# Mutating a minibinder against sigma-70 region 4

The target was region 4 of sigma-70 from Hoylesella oralis.

Target sequence: MKKKNNERRSTSRFVEAMQSERPNMLRYARYRLGSREDAEDAVQDAFFMLCNREYGVGCDDIADLRGYLFRMLSNLCATRLRRTPYIEHLSTDVLRNLSAEQPSTFGQEYCKITLLLASIPDEQAEVIRLRIYGNKSFAEIAGILLLPLPTVKSRFRYGIDKIRKGMQPSHVEPLKAKK

Starting binder sequence: MSKIEKLEKALKKAEDAQDKVAVKYLIALARALDGSEETLKEVEKLEKELDKAFKEIYKVYMALEEEKAK

Co-folded model of the target and the binder:
């Protein structure tokens, strides 16, 4: 009786963590992996890994199931990107906006931001993705990435600065691109 | 149109809205690195808009999942 009650309580925490985090996980994974289908698969794999841990050794020693779940997702995405060398495989709409006309201001900005995030150091891009697309505070990101809070904040600042520089016409670039 | 189809359409709309706010927020963050009061206020405004967009996605997602479970 007590063992069944404990298993039901652990299962309830488990289900609650997965349900509460799934929308944030899907948004984060879609931006990191570049496709909705890959994001759905990665989130499902993270849920499967959590289920396997619960069935095996249990999750009673994990104080923050939501943070742990997101950490597993981050690692799964990293693994998938190493196995899929063409993460620069951008949507057709993004590629058209880059090569063509002057469509909406949003369309141009979206494409540029997407390319910049793919081009900066991944550890800086990851903090930005977690903050902006994963809906995570810097404190939560520190727990997810197992990093000191100051390191998370500095990675965020460095990444934003690189995006800022990439968004500007380079003061060197005008000398290269013109004349 | 079924209730599931209406909710799926609403979810797509909420996701599209978040995409737009996220891009604006990131641009505002980049502009605010110089510390100007105007750019910092824009960051604060867009941060609230981003939080609202996340809450809307969550709300619609949970409604959709509840309907699918029937």
């Amino acid at each position: 009786m007590k063992k069944k009650n404990n298993e039901r309580r652990s299962t309830s925490r488990f289900v609650e963590a997965m349900q509460s985090e799934r929308p944030n996980m899907l948004r984060y994974a879609r931006y990191r992996l570049g496709s909705r289908e890959d994001a759905e698969d990665a989130v499902q794999d993270a849920f499967f890994m959590l289920c396997n841990r619960e069935y095996g050794v249990g999750c009673d020693d994990i104080a923050d199931l939501r943070g742990y779940l997101f950490r597993m997702l981050s690692n799964l995405c990293a693994t998938r990107l190493r196995r899929t060398p063409y993460i620069e495989h951008l949507s057709t709409d993004v590629l058209r906006n880059l090569s063509a006309e002057q469509p909406s201001t949003f369309g141009q900005e979206y494409c540029k931001i997407t390319l910049l995030l793919a081009s900066i150091p991944d550890e800086q891009a990851e903090v930005i993705r977690l903050r902006i697309y994963g809906n995570k505070s810097f404190a939560e990101i520190a727990g997810i990435l197992l990093l000191p809070l100051p390191t998370v904040k500095s990675r965020f600042r460095y990444g934003i600065d690189k995006i800022r520089k990439g968004m500007q016409p380079s003061h060197v670039e005008p000398l290269k691109a013109k004349k | 149109m079924s209730k599931i189809e209406k909710l799926e359409k609403a979810l797509k709309k909420a996701e599209d809205a978040q995409d737009k706010v996220a891009v604006k927020y990131l641009i505002a963050l980049a502009r605010a690195l110089d510390g100007s009061e105007e750019t910092l206020k824009e960051v604060e405004k867009l941060e609230k808009e981003l939080d609202k967009a996340f809450k809307e996605i969550y709300k619609v997602y949970m409604a959709l999942e509840e309907e699918k479970a029937k």

All structures and outcomes here were computed rather than measured, with each effect judged by comparing modelled interfaces.

1. The first variant made the binder mutations L50→I and F54→I in helix 2. L50 had rested on target I132, and F54 on target I132, Y133 and N135. Predicted binding was far weaker, so the starting design remained the incumbent, the best design so far. I50 had no stable contact, I54 reached only N135, and binder L26 also came away from I132. The compact, β-branched isoleucines probably could not cover this hydrophobic patch as leucine and an aromatic ring had.

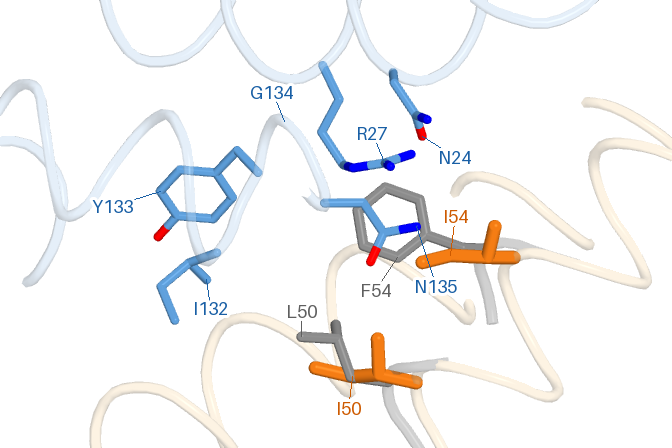
Binder mutations F54→I and L50→I near target I132, Y133 and N135, with old side chains in gray, new ones in orange and target residues in blue. In every panel, a dashed line is a polar contact in that particular model; the text counts only contacts that most of the models share.

2. A22→L, I27→L and A30→N all lay in binder helix 1. A22 had touched target Y133, I27 had met target E109 and M167, and A30 had sat against target R164. The combination was predicted to be severely damaging and was discarded. No reliable pose emerged. Crowding at the former alanine sites is one possibility, but there were no trustworthy contacts to confirm it.

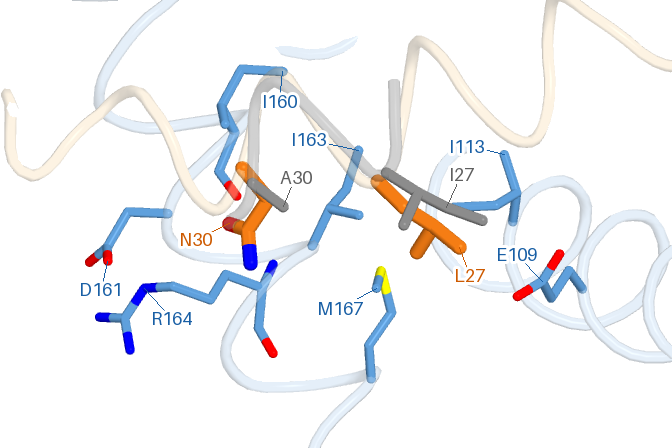
A30→N and I27→L, laid onto the incumbent's pose, near target E109, R164 and M167.

3. L33→W replaced a leucine spanning target I160, D161 and R164, while Y58→V replaced a tyrosine lying on target S20. This was a much poorer predicted binder than the incumbent. W33 kept only R164, and V58 touched target P23 instead of S20. The broad indole may have been unable to settle where leucine fitted, although the smaller side chain at 58 could share the blame.

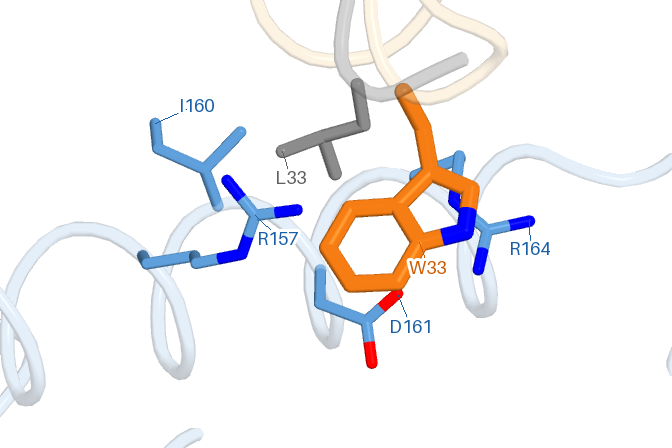
L33→W beside target I160, D161 and R164.

4. This variant combined E15→W, D19→Y and L50→V. Binder E15 had formed a salt bridge with target R36 and met target R27 through packing and a backbone hydrogen bond. D19 had a salt bridge to R27 and a hydrogen bond to target Y31, and L50 touched target I132. The set was predicted to be very harmful and was dropped. The binder could not be placed with confidence. Two large aromatics in place of acids, and a shorter side chain over I132, were each plausible causes.

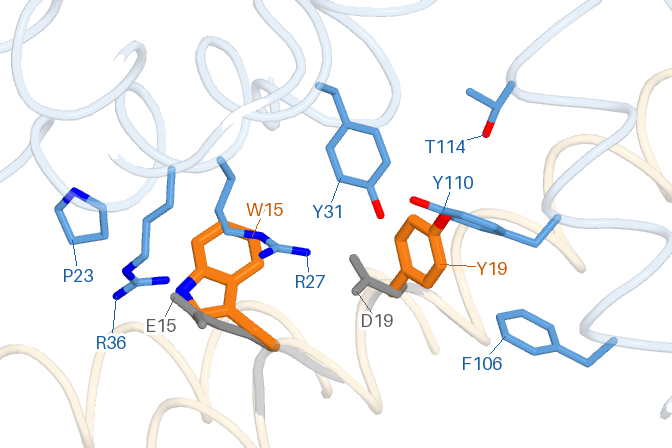
D19→Y and E15→W, superposed on the incumbent's pose, near target R27, Y31 and R36.

5. Y25→E, F54→N and Y61→S exchanged three binder aromatics for polar residues. Y25 had hydrogen-bonded to target R131 and leaned on I132, F54 had covered target I132, Y133 and N135, and Y61 had lain against target R22 and P23, with a hydrogen bond to R22. Predicted binding became much weaker, and the incumbent stood. The model found no dependable arrangement, probably because so much packing surface had been removed at once.

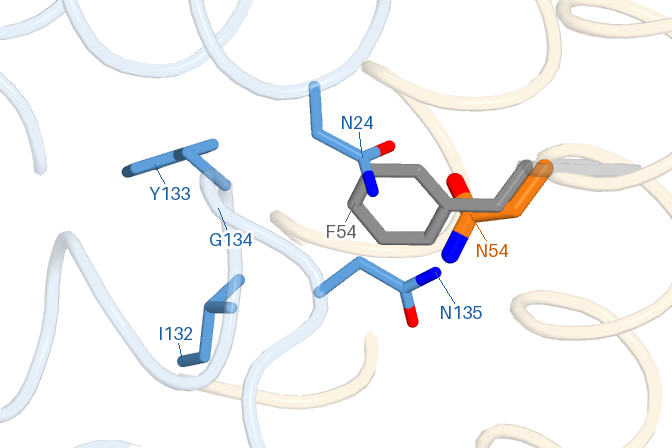
F54→N, placed on the incumbent's pose, beside target I132, Y133 and N135.

6. A22→K and L33→Q altered the alanine against target Y133 and the leucine on target I160, D161 and R164. The pair was predicted to be highly damaging and was not kept. The pose was too uncertain for contacts to be read. A long, charged lysine may have suited the alanine's space badly, and glutamine would offer I160 a less hydrophobic partner.

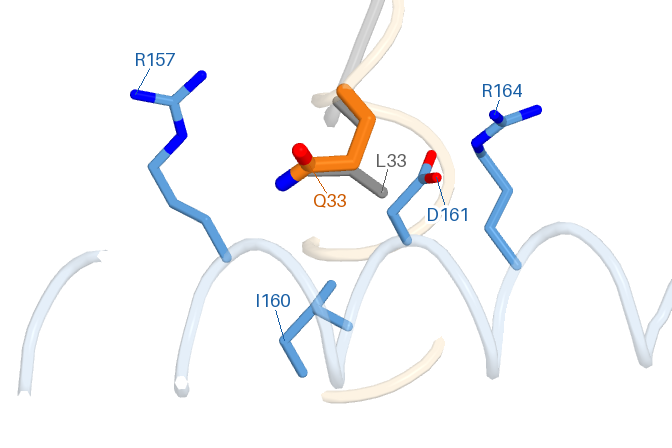
L33→Q with target R157, I160, D161 and R164.

7. Y25→F removed the hydroxyl of the tyrosine that hydrogen-bonded to target R131, E47→L removed a salt bridge to that same arginine, and F54→L changed the ring over target I132, Y133 and N135. The result was a far poorer predicted binder, also set aside. F25 still touched I132, but L47 hardly reached R131 and L54 retained only N135. Leaving R131 without these polar partners while uncovering the neighboring hydrophobic patch probably contributed.

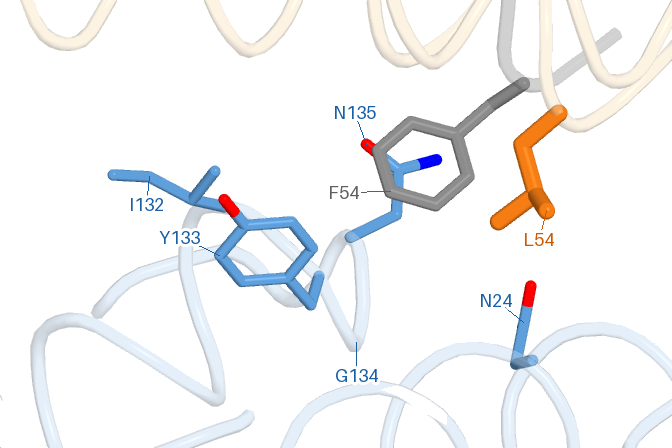
F54→L next to target I132, Y133 and N135.

8. E15→Y and L33→Y put tyrosines at two well-separated sites in helix 1. E15 had engaged target R27 and R36, and L33 target I160, D161 and R164. These mutations were predicted to be harmful, and the incumbent was retained. Y15 lay against R27 without the backbone hydrogen bond or the salt bridge to R36. Y33, like tryptophan before it, touched only R164, suggesting that large rings fit this site less well than leucine.

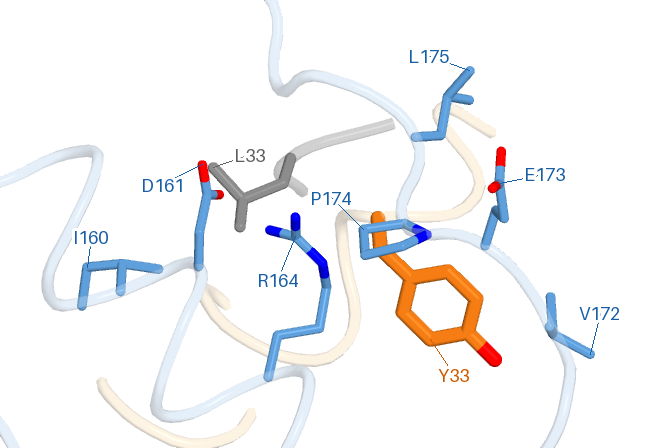
L33→Y near target I160, D161 and R164.

9. The mutations here were A22→I, L50→Q and I57→E. A22 had contacted target Y133, L50 had contacted target I132, and I57 had only grazed target P23 and R27. Predicted binding was far weaker, so none was adopted. Yet each new residue found a partner: I22 touched R27 and Y133, Q50 hydrogen-bonded to the I132 backbone, and E57 formed a salt bridge with R27. Meanwhile binder D19 lost its own bridge to R27, and F54 lost Y133. The new interactions seem to have displaced existing ones rather than adding to them.

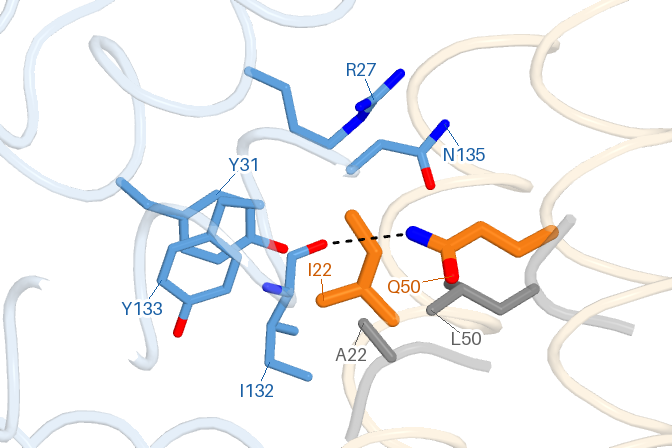
A22→I and L50→Q among target R27, I132 and Y133.

10. V23→M, Y25→M and L29→F ran along the middle of helix 1. V23 had touched target F106, E109 and Y110, Y25 target R131 and I132, and L29 target F156 and I160. The variant was a poorer predicted binder and went no further. M23 met E109 and I113, M25 kept I132 but lost the R131 hydrogen bond, and F29 added I132. The pose shifted, and binder F54 lost target Y133. Extra bulk at 23 and 29 may have pushed the helix out of place.

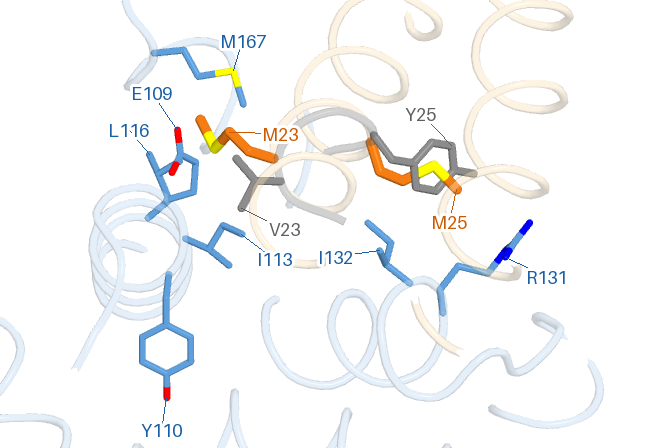
V23→M and Y25→M near target E109, I113, R131 and I132.

11. L29→N and A30→V changed adjacent binder residues. L29 had packed against target F156 and I160, and A30 against target R164. The pair was predicted to be advantageous, and this variant became the incumbent. N29 kept both of leucine's partners, while V30 reached I160 as well as R164. Binder Q18 gained a hydrogen bond to the target I132 backbone, though a few contacts elsewhere in helix 1 disappeared. Valine's additional methyl groups plausibly filled space beside I160, but neither mutation was tested alone.

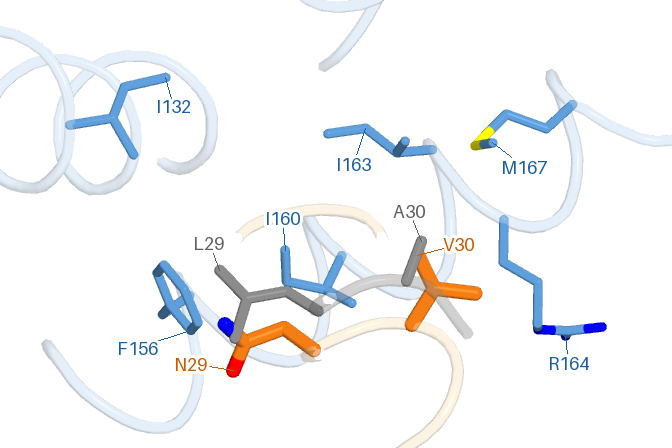
A30→V and L29→N against target F156, I160 and R164.

12. K24→A, N29→V and V30→A were applied to the new incumbent, in which K24 touched target F106, N29 target F156 and I160, and V30 target I160 and R164. Predicted binding was weaker, and the incumbent held. A24 had no lasting contact, V29 kept the same partners, and A30 lost I160. This agreed with a useful role for valine at 30, although the accompanying mutations prevented a clean test.

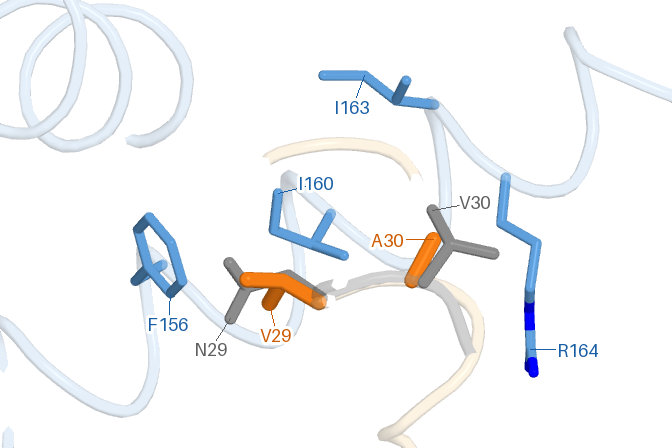
V30→A and N29→V beside target F156, I160 and R164.

13. E15→Q neutralized a residue lying on target R27. Y61→M replaced a ring that touched target R22, P23 and L26 and hydrogen-bonded to R22. Together they were predicted to be damaging and were rejected. Q15 scarcely met R27, and M61 kept P23 and L26 but lost R22. Both mutations loosened contact with an arginine, which may explain the decline.

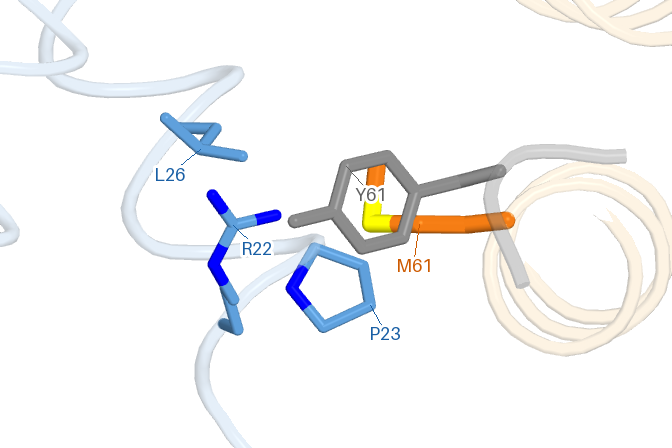
Y61→M with target R22, P23 and L26.

14. This variant carried Q18→S, N29→L and V30→D. Q18 had hydrogen-bonded to target R27 and the I132 backbone, N29 had touched target F156 and I160, and V30 target I160 and R164. It was a much poorer predicted binder and was abandoned. No credible pose was obtained. Since leucine at 29 had bound in the starting model, suspicion fell on the other two: serine was probably too short for glutamine's hydrogen bonds, and aspartate put a charge beside hydrophobic I160.

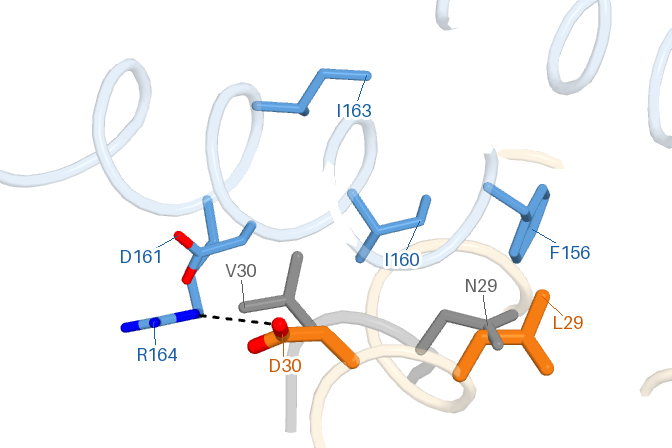
V30→D and N29→L, overlaid on the incumbent's pose, near target F156, I160 and R164.

15. D19→L was combined with R31→K and T39→N. Binder D19 had a salt bridge to target R27, a hydrogen bond to target Y31 and contact with target Y110, whereas binder R31 and T39 had no consistent partners. Predicted binding was stronger, and all three mutations passed into the new incumbent. L19 nestled among target Y31, Y110 and Y133, while K31 and N39 still made no stable contact. Position 19 was therefore the likeliest source of the gain, though it was not isolated. A site lined by tyrosine rings may favor leucine enough to repay a lost salt bridge.

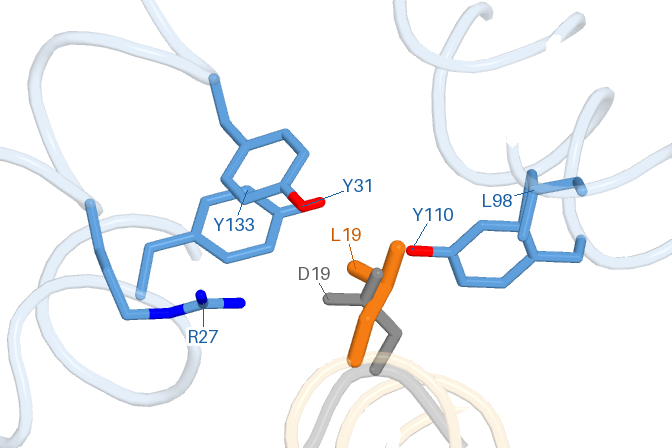
D19→L among target R27, Y31, Y110 and Y133.

16. V23→I and N29→Q each added one carbon. By now binder V23 had no persistent target contact, and N29 still touched target F156 and I160. The mutations were predicted to be tolerated, with about the same result as the incumbent, which stayed. I23 reached target F106, Y110 and I113, and Q29 kept asparagine's partners. However, binder Y25 lost its packing on target R131 and binder L26 lost target I113, so gains and losses may have cancelled.

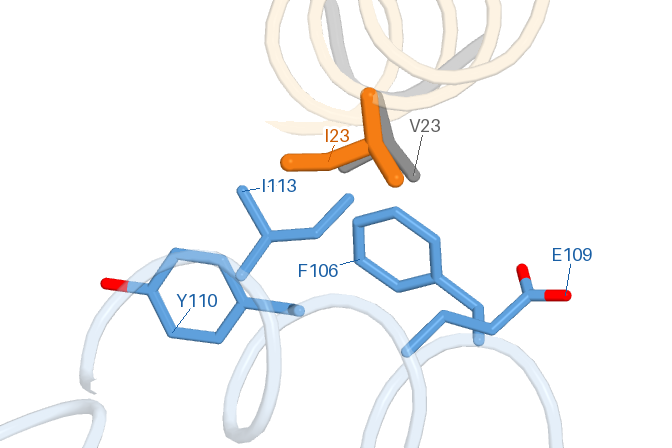
V23→I near target F106, Y110 and I113.

17. F54→L and Y61→W changed two aromatics of helix 2. F54 had covered target I132, Y133 and N135, and Y61 had touched target P23 and hydrogen-bonded to R22. The pair was predicted to be harmful and was not carried forward. L54 again kept only N135, while W61 packed against R22 and P23 without the hydrogen bond. Leucine apparently lacked the ring's reach, and tryptophan could not stand in for the tyrosine hydroxyl.

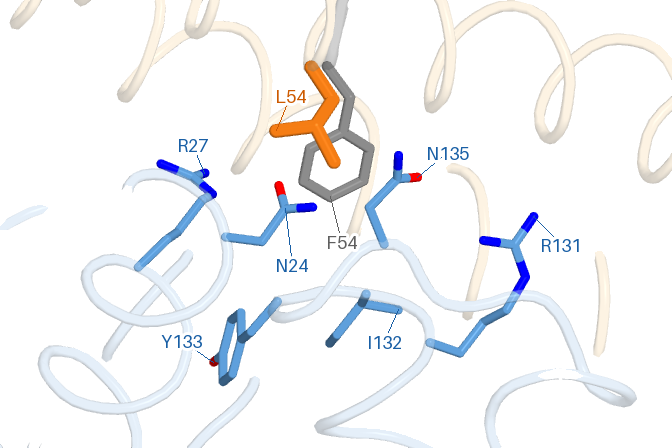
F54→L beside target I132, Y133 and N135.

The best design overall was variant 15, which differed from the start by D19→L, L29→N, A30→V, R31→K and T39→N. It was a better predicted binder than the starting design, with a confidently modelled interface.

Final binder sequence: MSKIEKLEKALKKAEDAQLKVAVKYLIANVKALDGSEENLKEVEKLEKELDKAFKEIYKVYMALEEEKAK

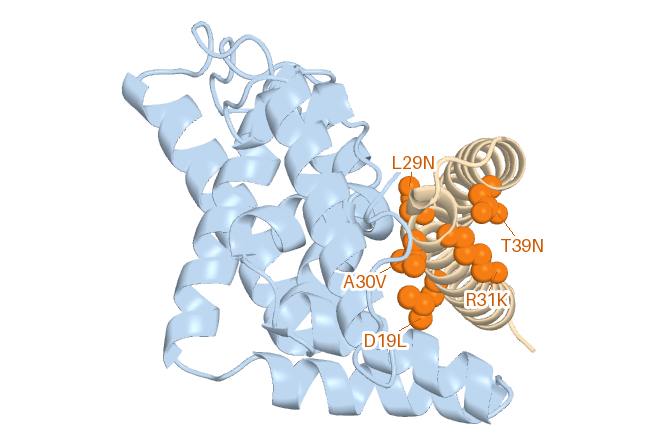
The whole final complex, with the target in pale blue, the binder in pale orange and side chains that differ from the start as orange spheres.

Because mutations always came in groups, the preferences at single positions are inferences. The predictions favored a binder that surrounded target I132 with a small A22, hydrophobic L26 and aromatic Y25 and F54. Phenylalanine at 54 also covered target Y133, which isoleucine and leucine failed to do. Leucine at binder position 19 suited the cluster of target Y31, Y110 and Y133.

Along target F156, I160 and R164, the predictions favored moderate size: asparagine at 29, with glutamine tolerated, valine at 30 and leucine at 33. Polar contacts were favored around the target's arginines, with binder E15 and Q18 meeting R27, Q18 also reaching the I132 backbone, and the Y61 hydroxyl meeting R22.

The changes to avoid were those found in poorer predicted binders: enlarging A22, replacing L50, removing the ring at 54, putting large aromatics at 15 or 33, placing an acid at 30, and stripping target R131 or R22 of polar partners. New contacts did not guarantee stronger predicted binding, particularly when existing ones were lost in exchange.